Stepwise mutation of a minibinder against a Halorubrum nucleotidohydrolase

The target is deoxyuridine 5'-triphosphate nucleotidohydrolase from Halorubrum.

Target sequence: MFESGESVAAVLEAAGATLEPEQRQPNGVDLTVGAVFRQTERGRIGRDGKRVGDRSAIDPDDGAYRLDAGTYVVRYGEPVGIPEDHVGFVLPRSTLLRNSCTLDTAVWDAGYEGVGEGRLDVGHPIDVEPGARIAQLVLARADHDGTYDGDYQSEGL

Starting binder sequence: GEEEERERARREAEALYAEILEGTAGMRLSKFLQNAIPLMKKAIEEADFKYFFAVHEVFLDMYPHQ

Predicted complex (target, then binder):
């Protein structure tokens, strides 16, 4: 069962987020752009280990990230803590899709705490302001085997 | 009616909030729980009892053995 928007807002605010009224939706909360990065180094995914390639932050130009077509990493503006018995999903807002962009975020397991990131794929040049709403977090109640114990725990906090 | 329901919600929220304050007195709380308590207080002050219960449920989910 998916939670109400008020429940998702409570999760985000308890994690330390400050939410604007426009972020609150019937069944979720919109997430904003906190930072945008370009990958600058090779990463590695092995059977026994992994490394995210280095990246550099893109600075806004005249109040916006002016993004050419390409792939970027976005860090959301909000901290999150996924409660017990829940799983989080982040999907792009339709405005990104309608501007030939997409956004992918991994599943957020119960017990995950941090400032999450997603892959932003820009199909056609776009300007995105810092703090603009680009995604929506929804939470589903779900059984789970154990809690998040991954490498990104507490990252960005 | 709706006024009677609202007053019942107020009494329930205030009772639960008081229990939280009493049950956590002198305890070390996680950052998450420290943030949740003022949110519950603000929700009561604003008479947003639906939001109070949402925050309270998150509190229980993050601190399940109270």

The structures in this tutorial are predicted, and each effect on binding is a computed judgment drawn from how a structure prediction model scored the interface, not a measurement.

1. The first step combined three mutations in the binder: Ala25 to Pro in a loop, and Lys50 to Arg and Pro64 to Ala in helix 3. The triple mutant scored below the starting design, so none of the three was kept. Neither model placed the binder on the target with any confidence, so there were no reliable contacts to compare. The cause stayed open, and the drop could not be assigned to any one mutation.

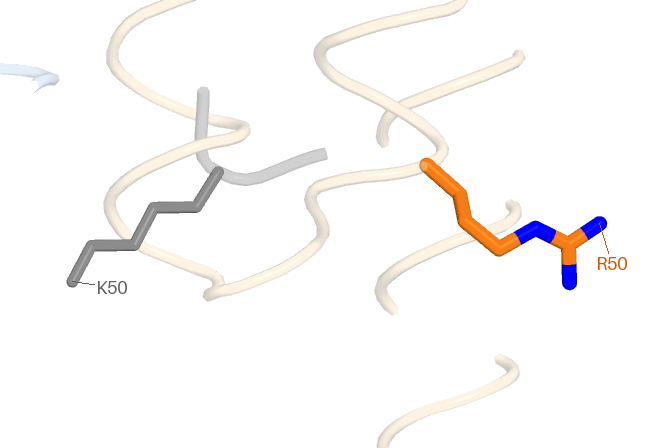
Binder Lys50 to Arg, old side chain gray and new one orange; target residues are blue in these close-ups, but none lies near enough to be drawn here. Only one of the repeated predictions is pictured each time, with dashes for its possible hydrogen bonds; a bond that most other predictions lack is treated as absent in the text.

2. Next came a single mutation in helix 3 of the binder, Met62 to Gln, which exchanged a flexible nonpolar side chain for a polar one. It scored below the working design, still the starting sequence, and was set aside. The binder again had no trustworthy placement before or after the change. The result therefore said little about how Gln would behave at a well-defined interface.

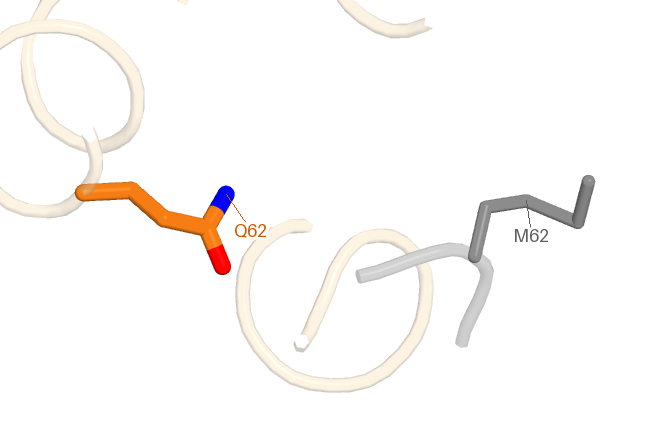
Binder Met62 to Gln, with no target residue near enough to be drawn.

3. Glu57 to Gln, also in helix 3, removed a negative charge while keeping a side chain of similar size. This variant scored above the starting design and became the working design. Gln57 now made slight contact with the target's Arg141, where no dependable contact had been seen before. So faint a touch does not explain the gain, and the reason remained uncertain.

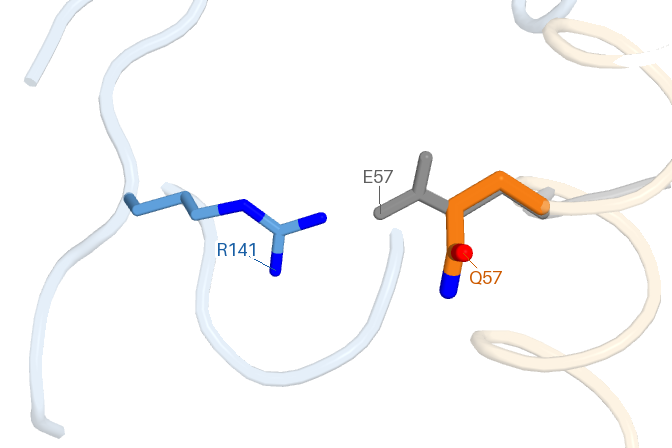
Binder Glu57 to Gln, with target Arg141.

4. Three mutations were then added to the Gln57 design: Ala36 to Leu and Leu39 to Val in helix 2, and Met62 to Gln in helix 3. Together they scored far above the working design, and all three were carried forward. Leu36 rested firmly against target Ala14, which Ala36 had only grazed, while Val39 kept the contact with Glu13 that Leu39 had made. Gln62 stayed against Pro83, reached Glu84 and hydrogen-bonded to that residue's backbone. Elsewhere, Phe32 exchanged Ala15 for Val11, Tyr51 gained Glu13 and Arg24, and Val58 lost Val11. A larger nonpolar side chain at 36 and a polar one at 62 probably both suited their surroundings, but the step did not separate their effects.

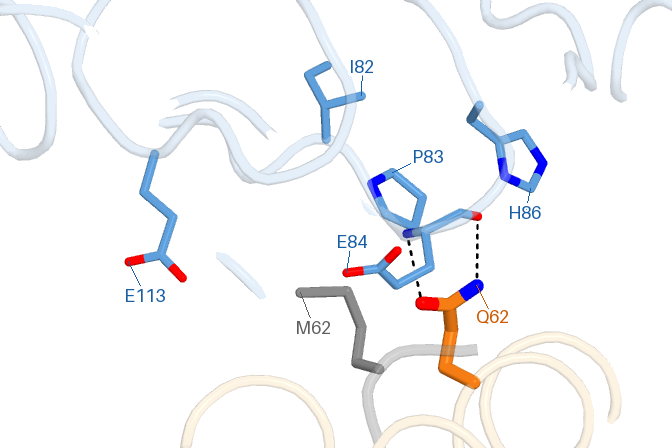
Binder Met62 to Gln, with target Ile82, Pro83, Glu84, His86 and Glu113.

5. Ala13 to Ser placed a small hydroxyl group in helix 1 of the binder. The variant scored far below the working design and was dropped. Ala13 had made no lasting contact with the target, yet with Ser13 the model no longer settled on a reliable placement. The contacts do not explain so large a loss. All they show is that a position away from the interface could still matter to the prediction.

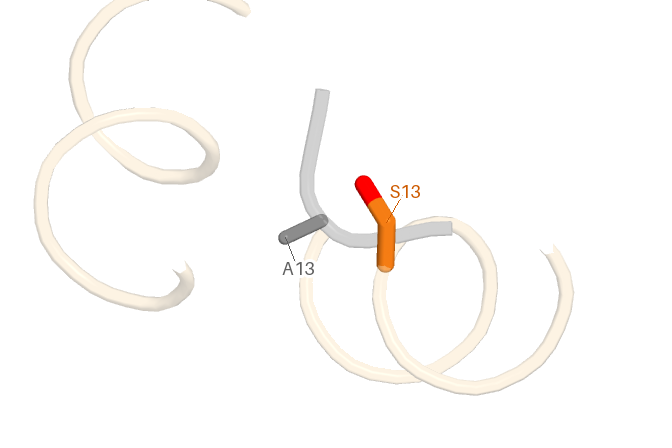
Binder Ala13 to Ser, with no target residue near enough to be drawn.

6. In helix 3, Ala54 to Ile put a bulky nonpolar side chain where a small one had touched target Glu6. The score fell below that of the working design, and Ala54 stayed. Ile54 kept Glu6 and added Ser7, but Tyr51 lost its contacts with Ala9 and Arg24, and Val55 lost Ala10. The added bulk may have cost more at neighboring positions than it gained at its own.

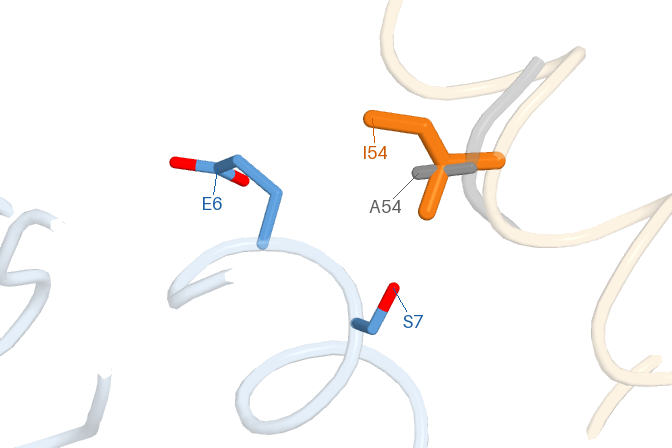
Binder Ala54 to Ile, with target Glu6 and Ser7.

7. Lys42 to Arg, in helix 2, kept the positive charge but changed the group carrying it. The variant scored level with the working design, so it was not adopted. Lys42 had no lasting contact with the target, whereas Arg42 formed a salt bridge with Glu13. Opposite charges make that pairing sensible, but in this prediction it brought no net benefit, perhaps because the new contact added little to an interface already in place.

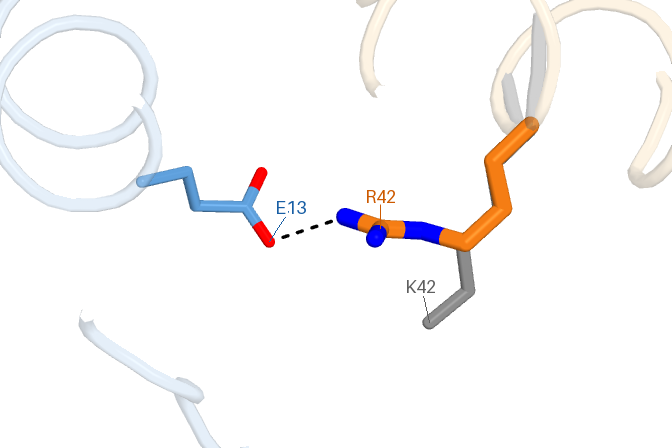
Binder Lys42 to Arg, with target Glu13.

8. Asp61 to Asn, in helix 3, replaced a charged side chain with a neutral one of nearly the same size. It scored far below the working design, and Asp61 was retained. Asp61 had formed a salt bridge with the target's Arg141; Asn61 made no lasting contact at all. Since the two side chains are so alike in size, the missing negative charge is the likely reason.

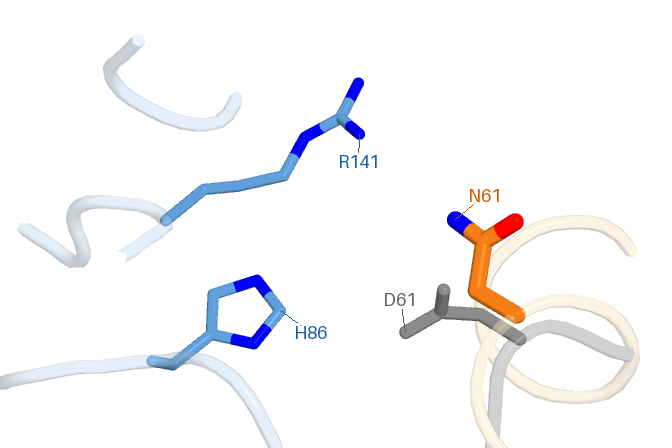
Binder Asp61 to Asn, with target His86 and Arg141.

9. This step joined Val39 to His in helix 2 with Lys50 to His and Gln62 to Lys in helix 3. The combination scored far below the working design, and all three mutations were discarded. Beforehand, Val39 had touched Glu13, Lys50 had lain against Glu6, and Gln62 had contacted Pro83 and Glu84 and hydrogen-bonded to the backbone of Glu84. Afterward the binder had no dependable placement, so none of these contacts could be relied on. The three changes came together, and blame cannot be divided among them.

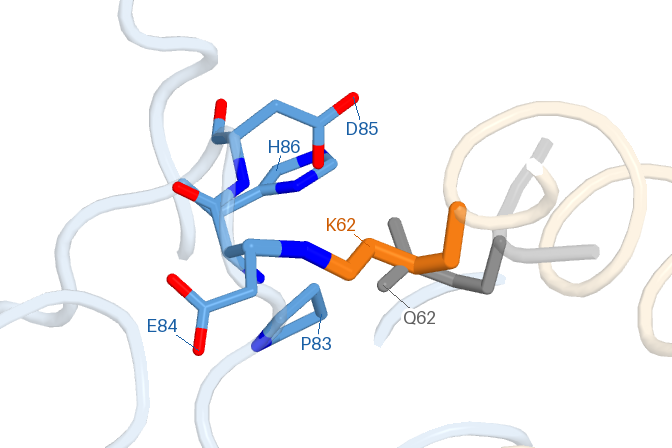
Binder Gln62 to Lys, with target Pro83, Glu84, Asp85 and His86.

10. Lys50 to Gln was then tried alone, keeping a polar side chain but removing its positive charge. It scored far below the working design, so Lys50 remained. Lys50 had lain against the negatively charged Glu6 of the target; with Gln50, the model lost its reliable placement of the binder. Loss of a favorable charge pairing near Glu6 is a plausible cause, though without a dependable new pose it cannot be checked.

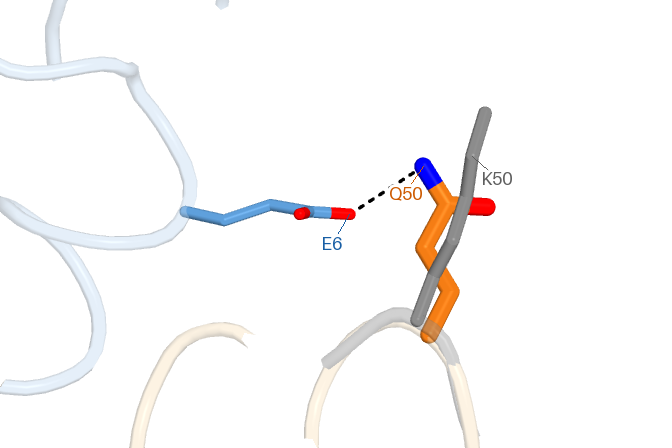
Binder Lys50 to Gln, with target Glu6.

11. Val55 to Ala, in helix 3, trimmed a nonpolar side chain that had rested against target Ala10. The variant scored above the working design and replaced it. Ala55 made only a light contact with Ala10, but elsewhere the binder's Asp48 gained a salt bridge with Arg24. The smaller side chain may have let the surrounding interface settle better, offsetting the contact it gave up.

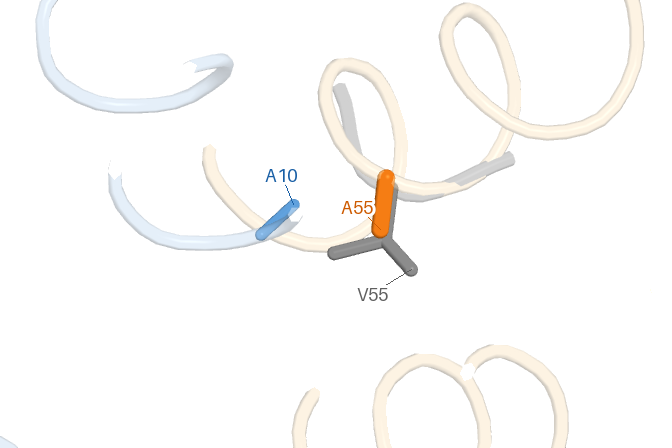
Binder Val55 to Ala, with target Ala10.

12. With Ala55 in place, Val39 to His was tested by itself, bringing a polar ring to a position facing Glu13. It scored below the working design, and Val39 was kept. His39 held the contact with Glu13 and added a hydrogen bond to it, and Val58 gained Val11. Tyr51, however, lost Glu6 and its hydrogen bonds to the backbone of Ala9 and Ala10. The larger side chain probably did not fit beside the arrangement that Tyr51 had made.

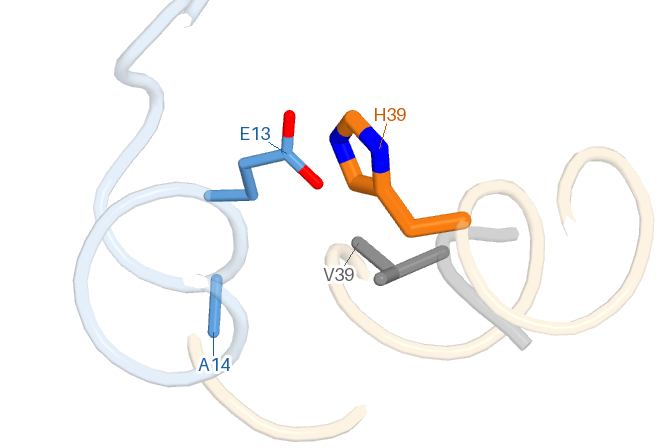
Binder Val39 to His, with target Glu13 and Ala14.

13. Val39 to Trp offered a much larger, aromatic side chain at the same position. This variant scored far below the working design and was rejected. Trp39 still touched Glu13, and Val58 again gained Val11, but Tyr51 lost the same contacts with Glu6 and the backbone of Ala9 and Ala10. Size is the likely problem, since His39 and Trp39 differ in chemistry yet came with the same losses.

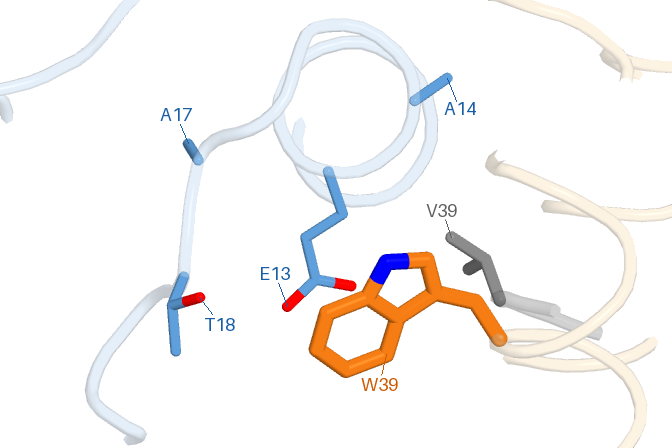
Binder Val39 to Trp, with target Glu13, Ala14, Ala17 and Thr18.

14. Leu36 to Ala, in helix 2, restored the starting residue at that position while leaving the other accepted mutations in place. The score dropped far below that of the working design, and Leu36 stayed. Leu36 had rested against Ala10 and Ala14; Ala36 only grazed Ala14. The salt bridge between Asp48 and Arg24 disappeared, as did His65's contacts with Glu84 and Asp85, despite new contacts from Lys50 to Glu6 and from Val58 to Ala10 and Val11. Ala36 was probably too small to cover this nonpolar patch.

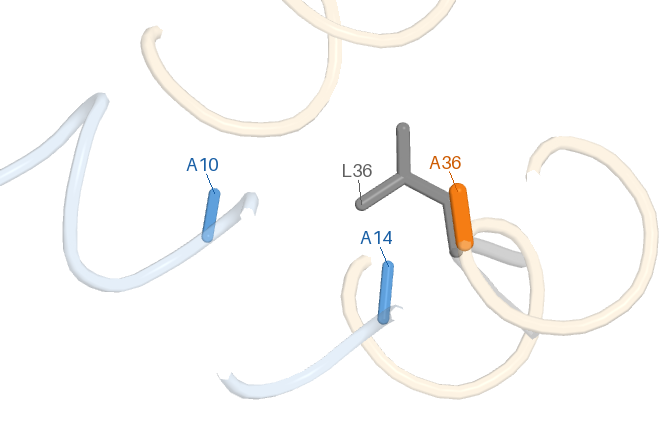
Binder Leu36 to Ala, with target Ala10 and Ala14.

15. Phe32 to Tyr, in helix 2, added one hydroxyl group to an aromatic ring. It scored far below the working design, and Phe32 was kept. Both side chains touched target Val11 and Ala14, and the only recorded loss was the distant salt bridge between Asp48 and Arg24. The added polar group may sit poorly against nonpolar neighbors, but the contacts alone do not account for so large a fall.

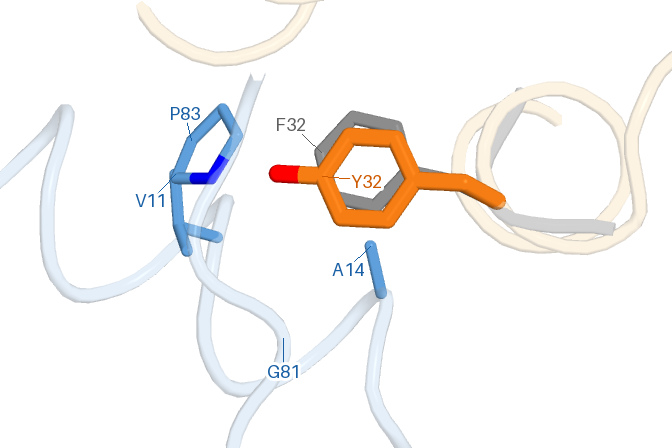
Binder Phe32 to Tyr, with target Val11, Ala14, Gly81 and Pro83.

16. Another triple step changed Leu36 to Val in helix 2, along with Tyr51 to Met and Val58 to Thr in helix 3. The result scored far below the working design, and all three were abandoned. Val36 merely grazed Ala14, and Met51 kept Ala9, Ala10 and Glu13 but lost Glu6, Arg24 and every hydrogen bond Tyr51 had made. Thr58 had only light contacts, with Ser7, Ala10 and Val11. Phe32 also lost Val11 and Ala14, and Asn35 lost its hydrogen bond to the backbone of Ala14. New salt bridges from Lys31 to Glu113 and from Lys42 to Glu13 did not make up the difference. Met cannot replace Tyr's hydroxyl, but the share due to each mutation is unknown.

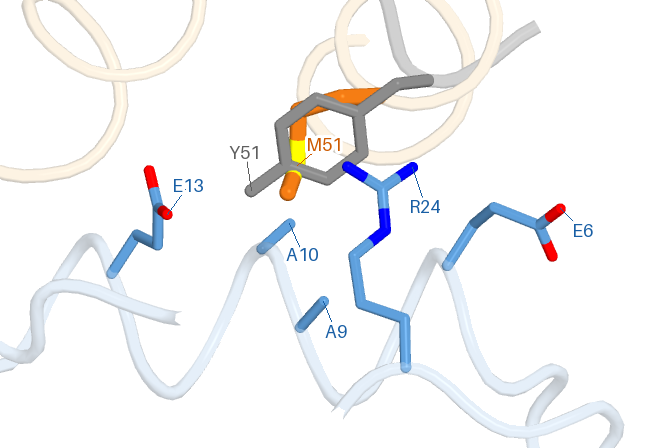
Binder Tyr51 to Met, with target Glu6, Ala9, Ala10, Glu13 and Arg24.

17. Tyr51 to Trp kept an aromatic side chain but enlarged it and removed the hydroxyl group. It scored far below the working design and was not adopted. Trp51 still touched Glu6, Ala10, Glu13 and Arg24, but lost Ala9 and the hydrogen bonds to Glu13 and to the backbone of Ala9 and Ala10. New contacts from Val39 to Ala10, Lys50 to Glu6 and Lys42 to Glu13 did not compensate. The missing hydroxyl group is the likeliest reason.

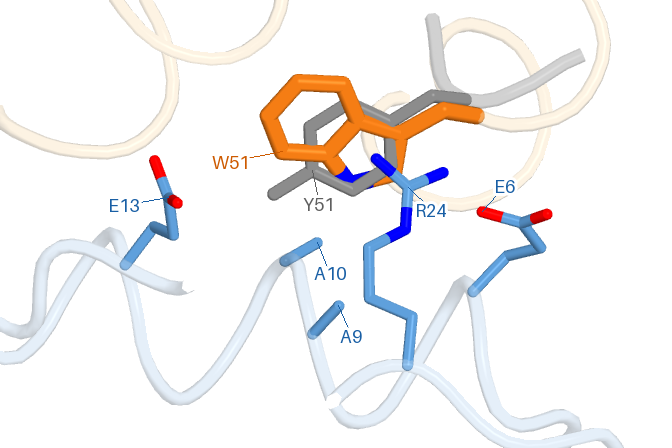
Binder Tyr51 to Trp, with target Glu6, Ala9, Ala10, Glu13 and Arg24.

The best design overall was the one reached at step 11, which carried Leu36, Val39, Ala55, Gln57 and Gln62 and scored far above the start.

Final binder sequence: GEEEERERARREAEALYAEILEGTAGMRLSKFLQNLIPVMKKAIEEADFKYFFAAHQVFLDQYPHQ

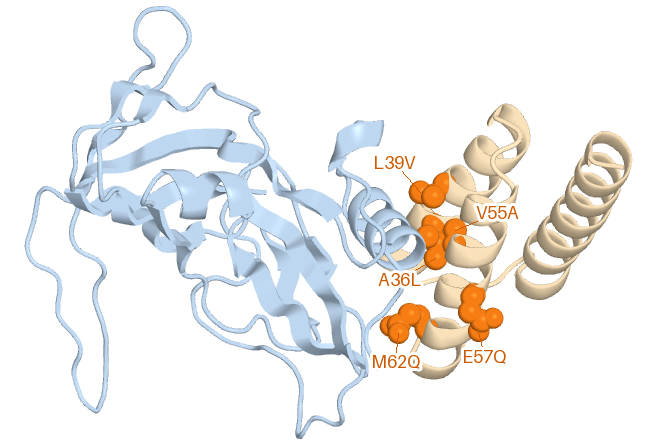
The whole predicted complex, target pale blue and binder pale orange, with side chains that differ from the start shown as orange spheres.

The predictions favor a binder that treats this target site as a nonpolar patch with polar and charged edges. Over Val11, Ala10 and Ala14, they favored Phe at 32 and Leu at 36; Ala36 was clearly too small, and Val36 failed only in company with other changes. Position 39, facing Glu13, was best left as Val, since larger His and Trp disturbed Tyr51 even while keeping their own contact. Tyr51 appeared central, joining broad contact with hydrogen bonds that neither Trp nor Met preserved. Small residues were favored at 54 and 55.

At the edges, a negative charge at 61 suited target Arg141, and the neutral Asn did not replace it. Gln62 reached the backbone of Glu84 in the best design, but it had scored poorly alone in the starting sequence and succeeded only alongside other mutations, so its own value is unsettled. Lys50 was worth keeping, although its contact with Glu6 was absent from the final model. Asp48, Asn35 and His65 also made contacts there, with Arg24, Ala14, and Glu84 and Asp85, but were never mutated. The predictions advise against adding bulk beside Tyr51, removing the charge at 61, or counting on a new salt bridge to Glu13 to rescue a weakened interface. They also caution that a residue away from the target, such as Ala13, may not be free to change.